A binder for this site on ribosome-binding factor A, from Fulvivirgaceae, has to handle a patchwork of chemistries. One helix presents lysines among other polar side chains, a second stretch is rich in acids, and between them lie strands and loops with exposed hydrophobic groups. The problem is to cover the greasy parts without stranding the charges around them.

The target sequence: MNESKRQQKFSKLIQKDLSEIFHKDKHGIFGSALVTIAAVKMTPDLSVARVYLSMFLDDKEKMLDKITDHKSEIRRDLGNKIAKQVRIVPDLEFYIDEIEERAARIDKIISELNIPPAEEDED

The starting nanobody: QVQLQESGGGLVQAGGSLRLSCAVSGITFSIAILYWYRQAPGKQRELVAIIYSFGKTAYADSAKGRFTISRDNTKNTVYLQMDNLKPEDTAVYYCNARELVDRYWGQGTQVTVSS

Predicted structure:
Amino acid sequence: MNESKRQQKFSKLIQKDLSEIFHKDKHGIFGSALVTIAAVKMTPDLSVARVYLSMFLDDKEKMLDKITDHKSEIRRDLGNKIAKQVRIVPDLEFYIDEIEERAARIDKIISELNIPPAEEDED
Amino acid sequence: QVQLQESGGGLVQAGGSLRLSCAVSGITFSIAILYWYRQAPGKQRELVAIIYSFGKTAYADSAKGRFTISRDNTKNTVYLQMDNLKPEDTAVYYCNARELVDRYWGQGTQVTVSS
Repeated sequence: MNESKRQQKFSKLIQKDLSEIFHKDKHGIFGSALVTIAAVKMTPDLSVARVYLSMFLDDKEKMLDKITDHKSEIRRDLGNKIAKQVRIVPDLEFYIDEIEERAARIDKIISELNIPPAEEDED
Repeated sequence: QVQLQESGGGLVQAGGSLRLSCAVSGITFSIAILYWYRQAPGKQRELVAIIYSFGKTAYADSAKGRFTISRDNTKNTVYLQMDNLKPEDTAVYYCNARELVDRYWGQGTQVTVSS
């Protein structure tokens, strides 16, 4: 990922504060569903935060639509948390996090071919 | 430079307990999502437990009621307390951390449960 240091710092700030907002769920969006922020990726100009959501529930698309419908309220709560740290509160875009699914697909493909995988490159 | 180092594995009798630790450096631990995975010989790596940045947890069915994931943000360490161990829990256990879009893996620690 080619984020600048400034993008990375802002992404971490946004992820921390949005995670707290989602944890508190003061607007009752999630009910008993486990929805958490997996990652945040800022645009280079810091105007948009792309928020990737991890969900453990059957209809992720319906929950994504519900969260998106509450975008203005979520952004307002974020603004209240970060207003003294930034000049502009970013707009929010919500996505379902697909990284776990891609990893599982790769493992399945290797197993079906009956070829032992190389050891994973672990940092 | 990111490093994850697992410890606490070993040989234990069935019914016993072990506590795994994973010390993490080089990331912002407080926002990270922490995972324990395991891989038994000849099997696919499987998720065991997750702990999110605000302390919510999720467990695989095989771990519920016996394993507890926890984190200490002051020590940048995630733990897996494993109680009432069974021979089928024998595996290499891996720590995994996700910071933003990036994932980092530890080297693993062997857990062997004898009958």

Residues are numbered sequentially along each chain, with no antibody numbering scheme. Nothing here is measured: the structures are predictions, and every verdict on binding is inferred from them. Each candidate is built on the current lead, initially the starting nanobody, and compared with it.

## Candidate 1: L100F

Leu100, in the binder's CDR3, rests against Ser11, Lys12 and Gln15 of a target helix. Replacing it with phenylalanine is predicted to impair binding. The variant has no reliable placement on the target, perhaps because a rigid ring cannot follow the surface as leucine does.

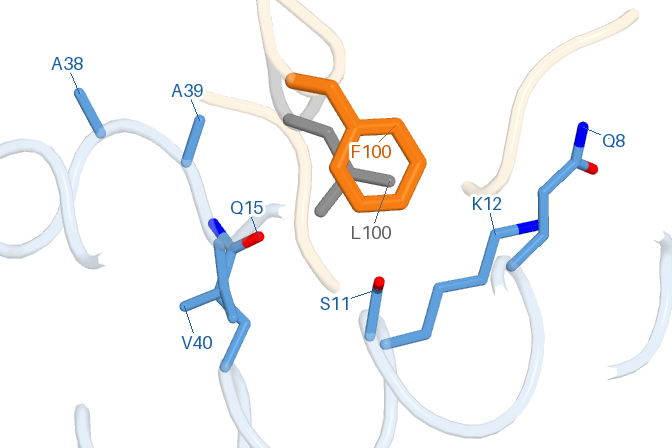
L100F near the target's Ser11, Lys12 and Gln15, with the old side chain in gray, the new one in orange and target residues in blue. Dashes in these pictures mark polar contacts in a single prediction; the text goes by what most predictions agree on, which may be fewer bonds.

## Candidate 2: I31L

Ile31 in CDR1 lies against the target's Lys12 and Lys16, whose long stems offer hydrocarbon surface. The change to leucine is disfavored by the calculation, and the binding geometry becomes uncertain. Since the two side chains are isomers, the likely issue is shape: isoleucine branches closer to the backbone.

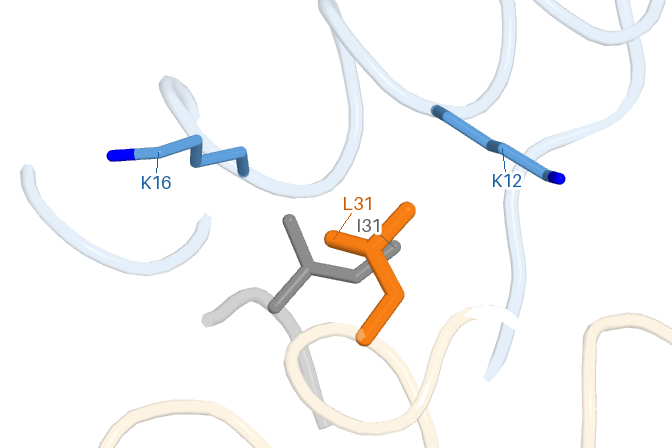
I31L beside the target's Lys12 and Lys16.

## Candidate 3: K56A

Lys56 in CDR2 leans on the target's Leu34. Trimming it to alanine leaves predicted binding about the same, and the lead is kept. Ala56 only grazes target residues Leu34, Leu113, Asn114 and Ile115. As the nanobody resettles, its Leu47 meets the target's Ile106 and its Arg98 pairs with the target's Glu100, which may offset the loss.

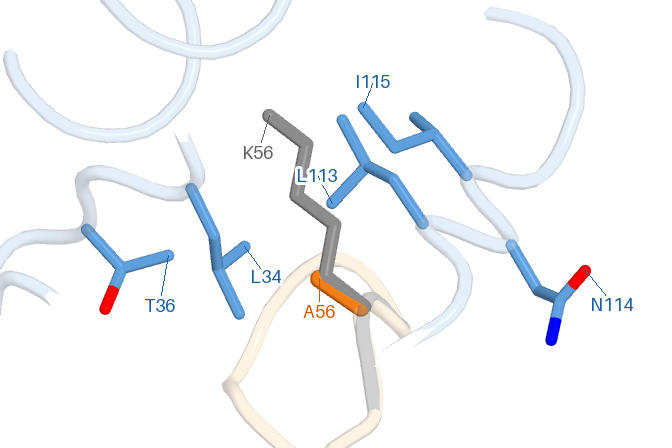
K56A near target residues Leu34, Thr36 and Leu113, with the old binder laid onto the new pose.

## Candidate 4: F54Y/R98M

Phe54 in CDR2 covers the target's Ser19, Glu20 and His23. Arg98 in CDR3 contacts the target's Ala38 and Ile99 and forms a salt bridge with Asp97. Together, the changes are expected to reduce affinity sharply, and no dependable complex emerges. Methionine cannot keep the salt bridge, and tyrosine adds a hydroxyl that needs room, but either or both could be responsible.

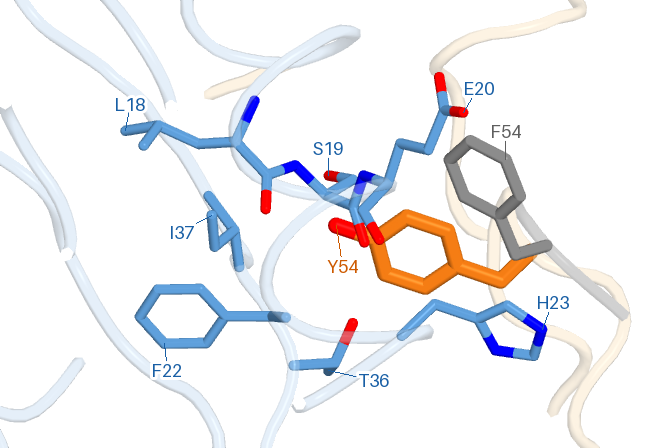
F54Y near the target's Ser19, Glu20 and His23, with the variant laid onto the earlier design's pose.

## Candidate 5: S53L

Ser53 in CDR2 makes only glancing contact with the target's Ser19. Leucine here is predicted to strengthen binding, so S53L enters the current lead. The nanobody adjusts its position, and Leu53 brushes the target's Gln15, Lys16 and Ser19. It may cover helix surface that serine leaves open, though such light contacts explain the gain only in part.

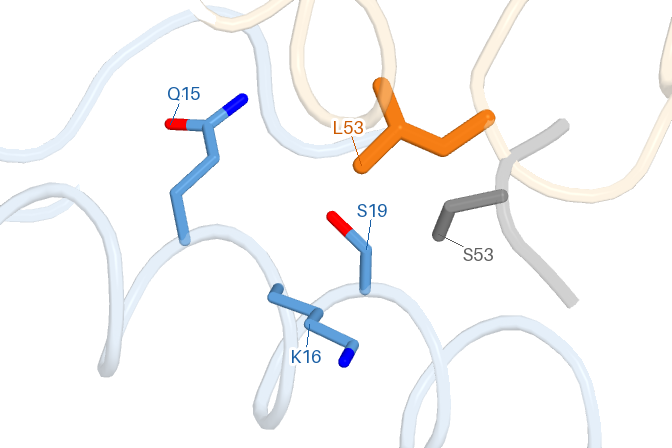
S53L beside the target's Gln15, Lys16 and Ser19.

## Candidate 6: Y35R

Tyr35 in CDR1 lies against the target's Glu100 and hydrogen-bonds to it. With arginine in its place, the calculation predicts weaker binding. The nanobody moves, and Arg35 finds no lasting partner on the target. An opposite charge nearby does not guarantee a salt bridge, and tyrosine's rigid ring probably holds its hydroxyl just where the carboxylate can use it.

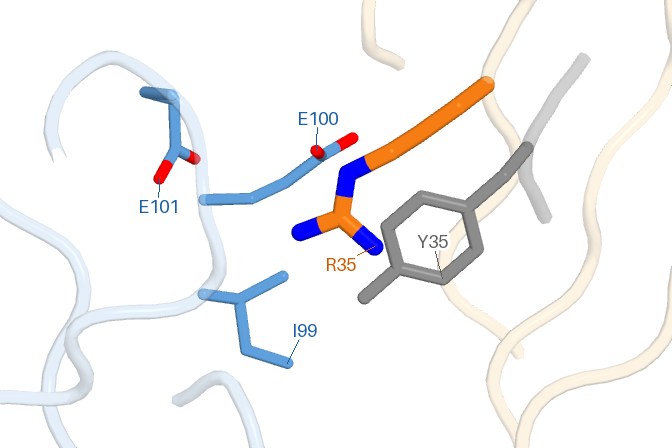
Y35R near the target's Ile99, Glu100 and Glu101.

## Candidate 7: L100V

In the current lead, the binder's Leu100 sits against the target's Ser11 and Gln15. Shortening it to valine is strongly disfavored by the calculation, which cannot place the variant with confidence. Valine is still hydrophobic but probably lacks the reach. Alongside the phenylalanine result, this suggests a spot that selects for size and shape.

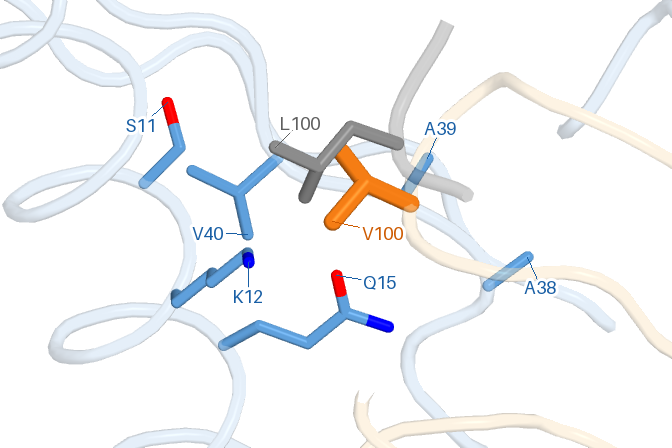
L100V among the target's Ser11, Gln15 and Ala38.

## Candidate 8: R98K

The binder's Arg98 now forms salt bridges with the target's Asp97 and Glu100. Lysine makes no appreciable difference to predicted affinity and is not adopted. Lys98 instead hydrogen-bonds to the backbone of the target's Ala38 and rests on Ile99.

In the altered pose, the binder's Gln44 and Leu53 gain contact with the target's Lys108 and Gln15, respectively, while its Ile50 leaves the target's Phe56. The salt bridges appear replaceable, at least by another long, cationic side chain that finds a polar partner.

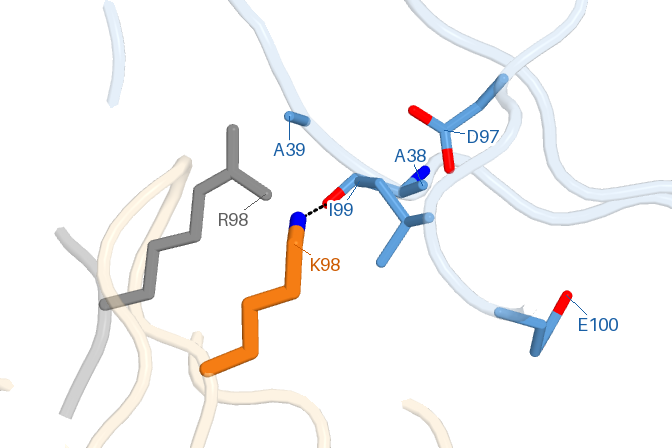
R98K with the target's Ala38, Asp97, Ile99 and Glu100.

## Candidate 9: F54A

This change removes the binder ring that covers the target's Ser19, Glu20 and His23. It is predicted to weaken binding greatly, and the model no longer settles on a trustworthy complex. A methyl group presumably leaves too much of this helix face bare.

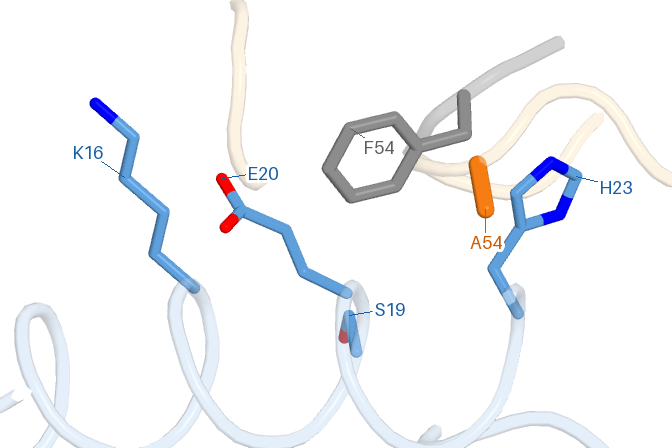
F54A facing the target's Ser19, Glu20 and His23.

## Candidate 10: L100S

Here a small, polar serine replaces the binder's Leu100, the neighbor of the target's Ser11 and Gln15. The expected result is a large drop in affinity. Ser100 merely skims the target's Ala38, Ala39 and Val40. The nanobody also shifts, separating its Ile50 from the target's Phe56 and breaking its Tyr52 hydrogen bond to the target's Ser54. Leucine in CDR3 thus seems to help hold CDR2 in register.

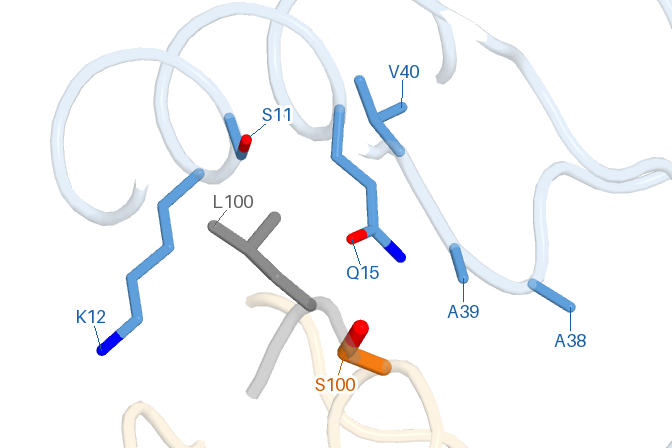
L100S with the target's Ser11, Gln15, Ala38 and Val40.

## Candidate 11: G55D/T57V

Both positions are in CDR2, where Gly55 has no consistent target contact and Thr57 just grazes the target's Leu34. The pair is favored by the calculation, and both changes join S53L in the current lead.

Asp55 still has no regular partner, Val57 still only grazes Leu34, and a shift in pose costs the binder's Ile50 its contact with the target's Phe56. These contacts do not explain the gain. An effect on loop conformation is possible, but neither change can be credited alone.

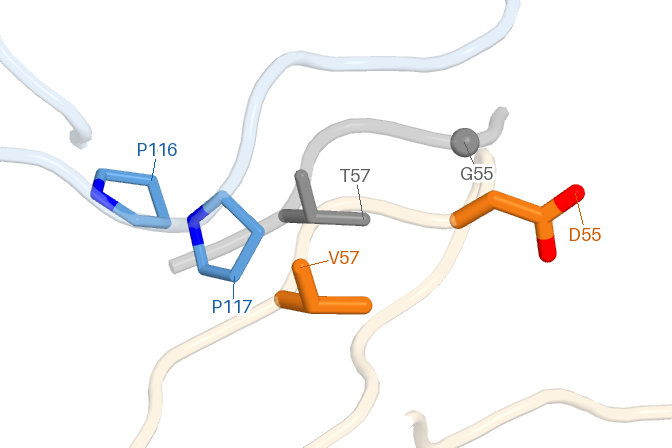
G55D/T57V, shown with the target's Pro116 and Pro117.

## Candidate 12: R103F

Arg103 in CDR3 forms a salt bridge with the target's Glu100. Exchanging it for phenylalanine is predicted to improve binding, and R103F is carried forward. The nanobody repositions, with Phe103 against the target's Ile99 and the binder's Glu99 now nestled against the target's Lys12. Covering an exposed isoleucine may be worth more than an ion pair that competes with water, especially as Glu100 has other binder partners.

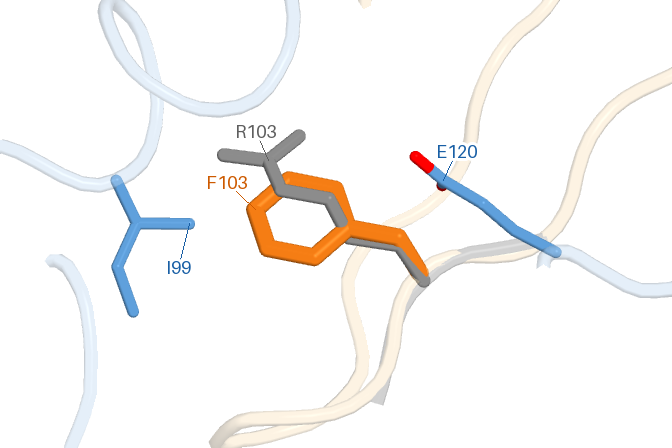
R103F near the target's Ile99 and Glu120, with the old binder laid onto the new pose.

## Candidate 13: Y52D

Tyr52 in CDR2 lies across the target's Thr36, Ser54 and Phe56, and hydrogen-bonds to Ser54 and Glu100. Aspartate is predicted to impair binding severely, leaving no credible docked arrangement. It likely fails on several grounds, being too short to span the strand surface, too polar for Phe56 and of the same charge as Glu100.

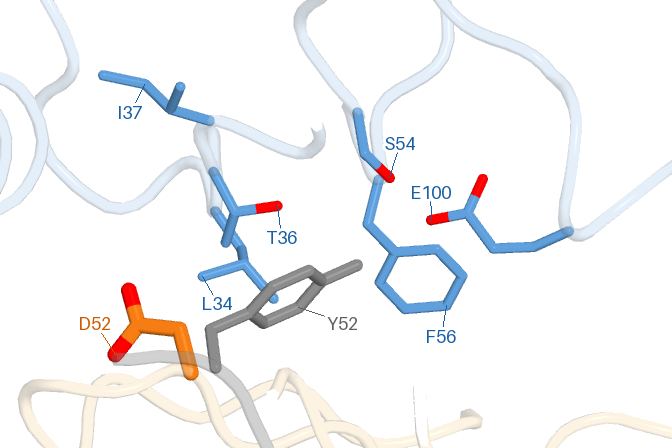
Y52D among the target's Thr36, Ser54, Phe56 and Glu100.

## Candidate 14: Y35V

The binder's Tyr35 still touches and hydrogen-bonds to the target's Glu100. Valine here is expected to reduce affinity. Val35 keeps no persistent target contact, and the binder's Lys56 loses its hold on the target's Thr36. Neither a long cation nor a short hydrophobe reproduces the Glu100 interaction, which points to tyrosine's combination of reach, rigidity and hydroxyl.

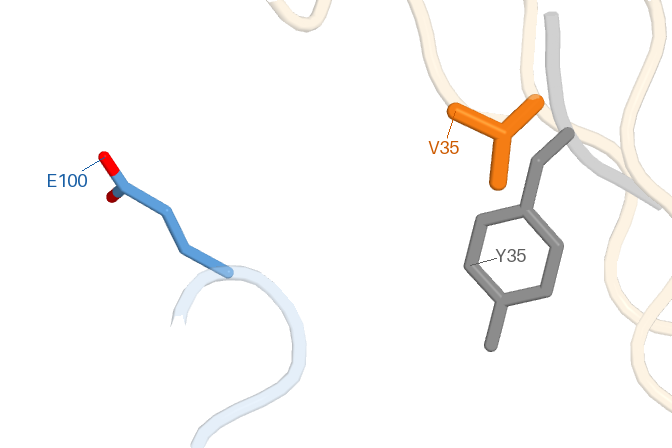
Y35V opposite the target's Glu100.

## Candidate 15: I31S/A58G

Ile31 in CDR1 rests on the target's Lys12, and Ala58 in CDR2 on the target's Phe56. Shrinking both is heavily disfavored by the calculation. Ser31 drops out of regular contact, while Gly58 only brushes the target's Leu34 and Phe56. The binder's Leu100 trades the target's Gln15 for Gln8, and its Gln44 reaches the target's Lys108. Lost nonpolar contact is a plausible cause, though the share due to each change is unknown.

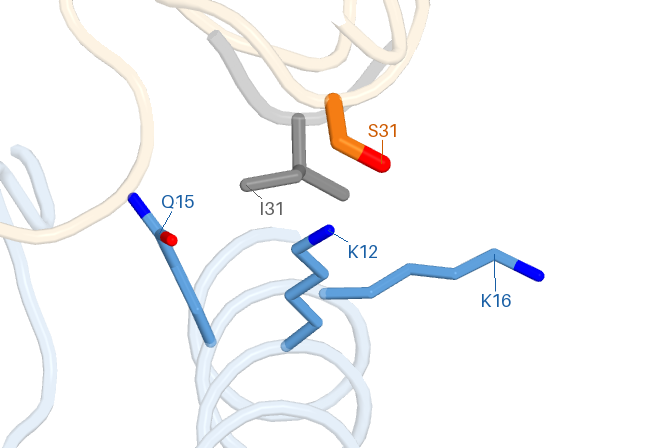
I31S beside the target's Lys12, Gln15 and Lys16.

## Candidate 16: T28P

Thr28 in CDR1 both touches the target's Lys12 and hydrogen-bonds to it. Predicted binding is much weaker with proline. Pro28 hardly reaches Lys12, and the binder's Leu100 loses the target's Gln15. Proline has no hydroxyl or backbone NH and restricts the loop's shape, so both lost hydrogen bonding and strain could contribute.

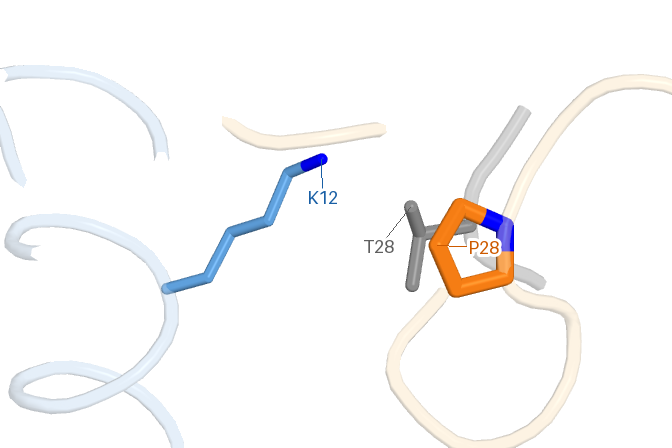
T28P next to the target's Lys12.

## Candidate 17: F54L

Leucine replaces the binder's Phe54, which lies over the target's Ser19, Glu20 and His23. The calculation rates the two about equally, so phenylalanine stays. After some repositioning, Leu54 holds Glu20 and His23, though not Ser19. Given the alanine result, the position seems to need bulk more than aromaticity.

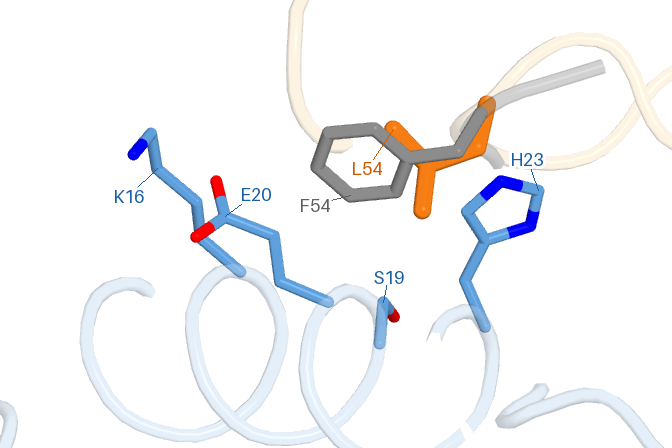
F54L against the target's Ser19, Glu20 and His23.

## Candidate 18: F54H

This change offers a polar ring to the same target residues that Phe54 covers: Ser19, Glu20 and His23. Affinity is expected to stay roughly level, and the lead is unchanged. His54 keeps those contacts in an adjusted pose, and the binder's Tyr52 gains packing against the target's Glu100. This fairly polar patch apparently accepts a sizable side chain whether or not it is greasy.

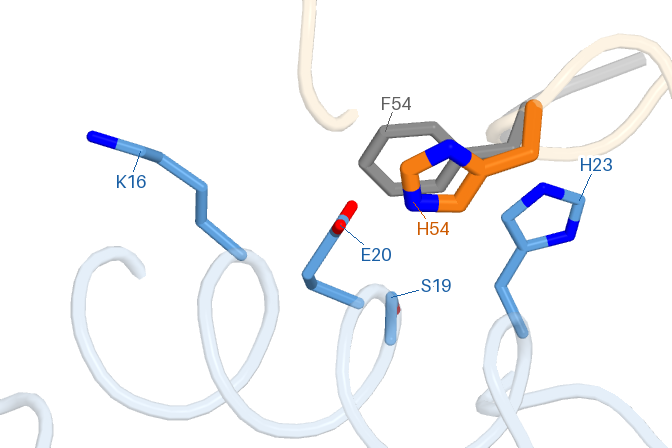
F54H against the target's Ser19, Glu20 and His23.

## What this target wants

The best design overall carries S53L/G55D/T57V/R103F. It is predicted to bind far better than the starting nanobody, and its interface is modelled with confidence.

The final sequence: QVQLQESGGGLVQAGGSLRLSCAVSGITFSIAILYWYRQAPGKQRELVAIIYLFDKVAYADSAKGRFTISRDNTKNTVYLQMDNLKPEDTAVYYCNARELVDFYWGQGTQVTVSS

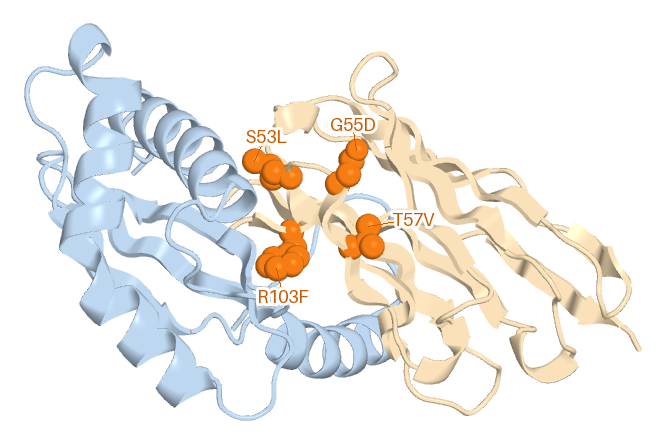
The whole final complex, with the target in pale blue, the binder in pale orange and side chains that differ from the start as orange spheres.

Along the target's lysine-bearing helix, the predictions favor closely fitted side chains. The binder's Leu100 suits Ser11, Lys12 and Gln15 better than the larger or smaller residues tried. The target's Lys12 also receives a hydrogen bond from Thr28, nonpolar contact from Ile31 and a salt bridge from Glu99. Farther along, binder position 53 prefers leucine to serine, and position 54 needs bulk, with phenylalanine, leucine and histidine performing similarly.

Over the target's strands and acidic stretch, the predictions favor the binder's Tyr52, which spans Thr36, Ser54 and Phe56, and its Tyr35, which joins Tyr52 in hydrogen-bonding to Glu100. Binder position 103 does better with phenylalanine against the target's Ile99 than with arginine. Position 98 accepts arginine or lysine, position 56 tolerates alanine, and Asp55 with Val57 is favored as a pair for reasons that remain unclear.

The calculations argue against shrinking binder positions 54 or 100, giving up Tyr35 or Tyr52, putting proline at 28, or treating leucine and isoleucine as interchangeable at 31. Despite all the charge on this surface, they favor fitted packing and well-placed hydrogen bonds over simply matching plus to minus.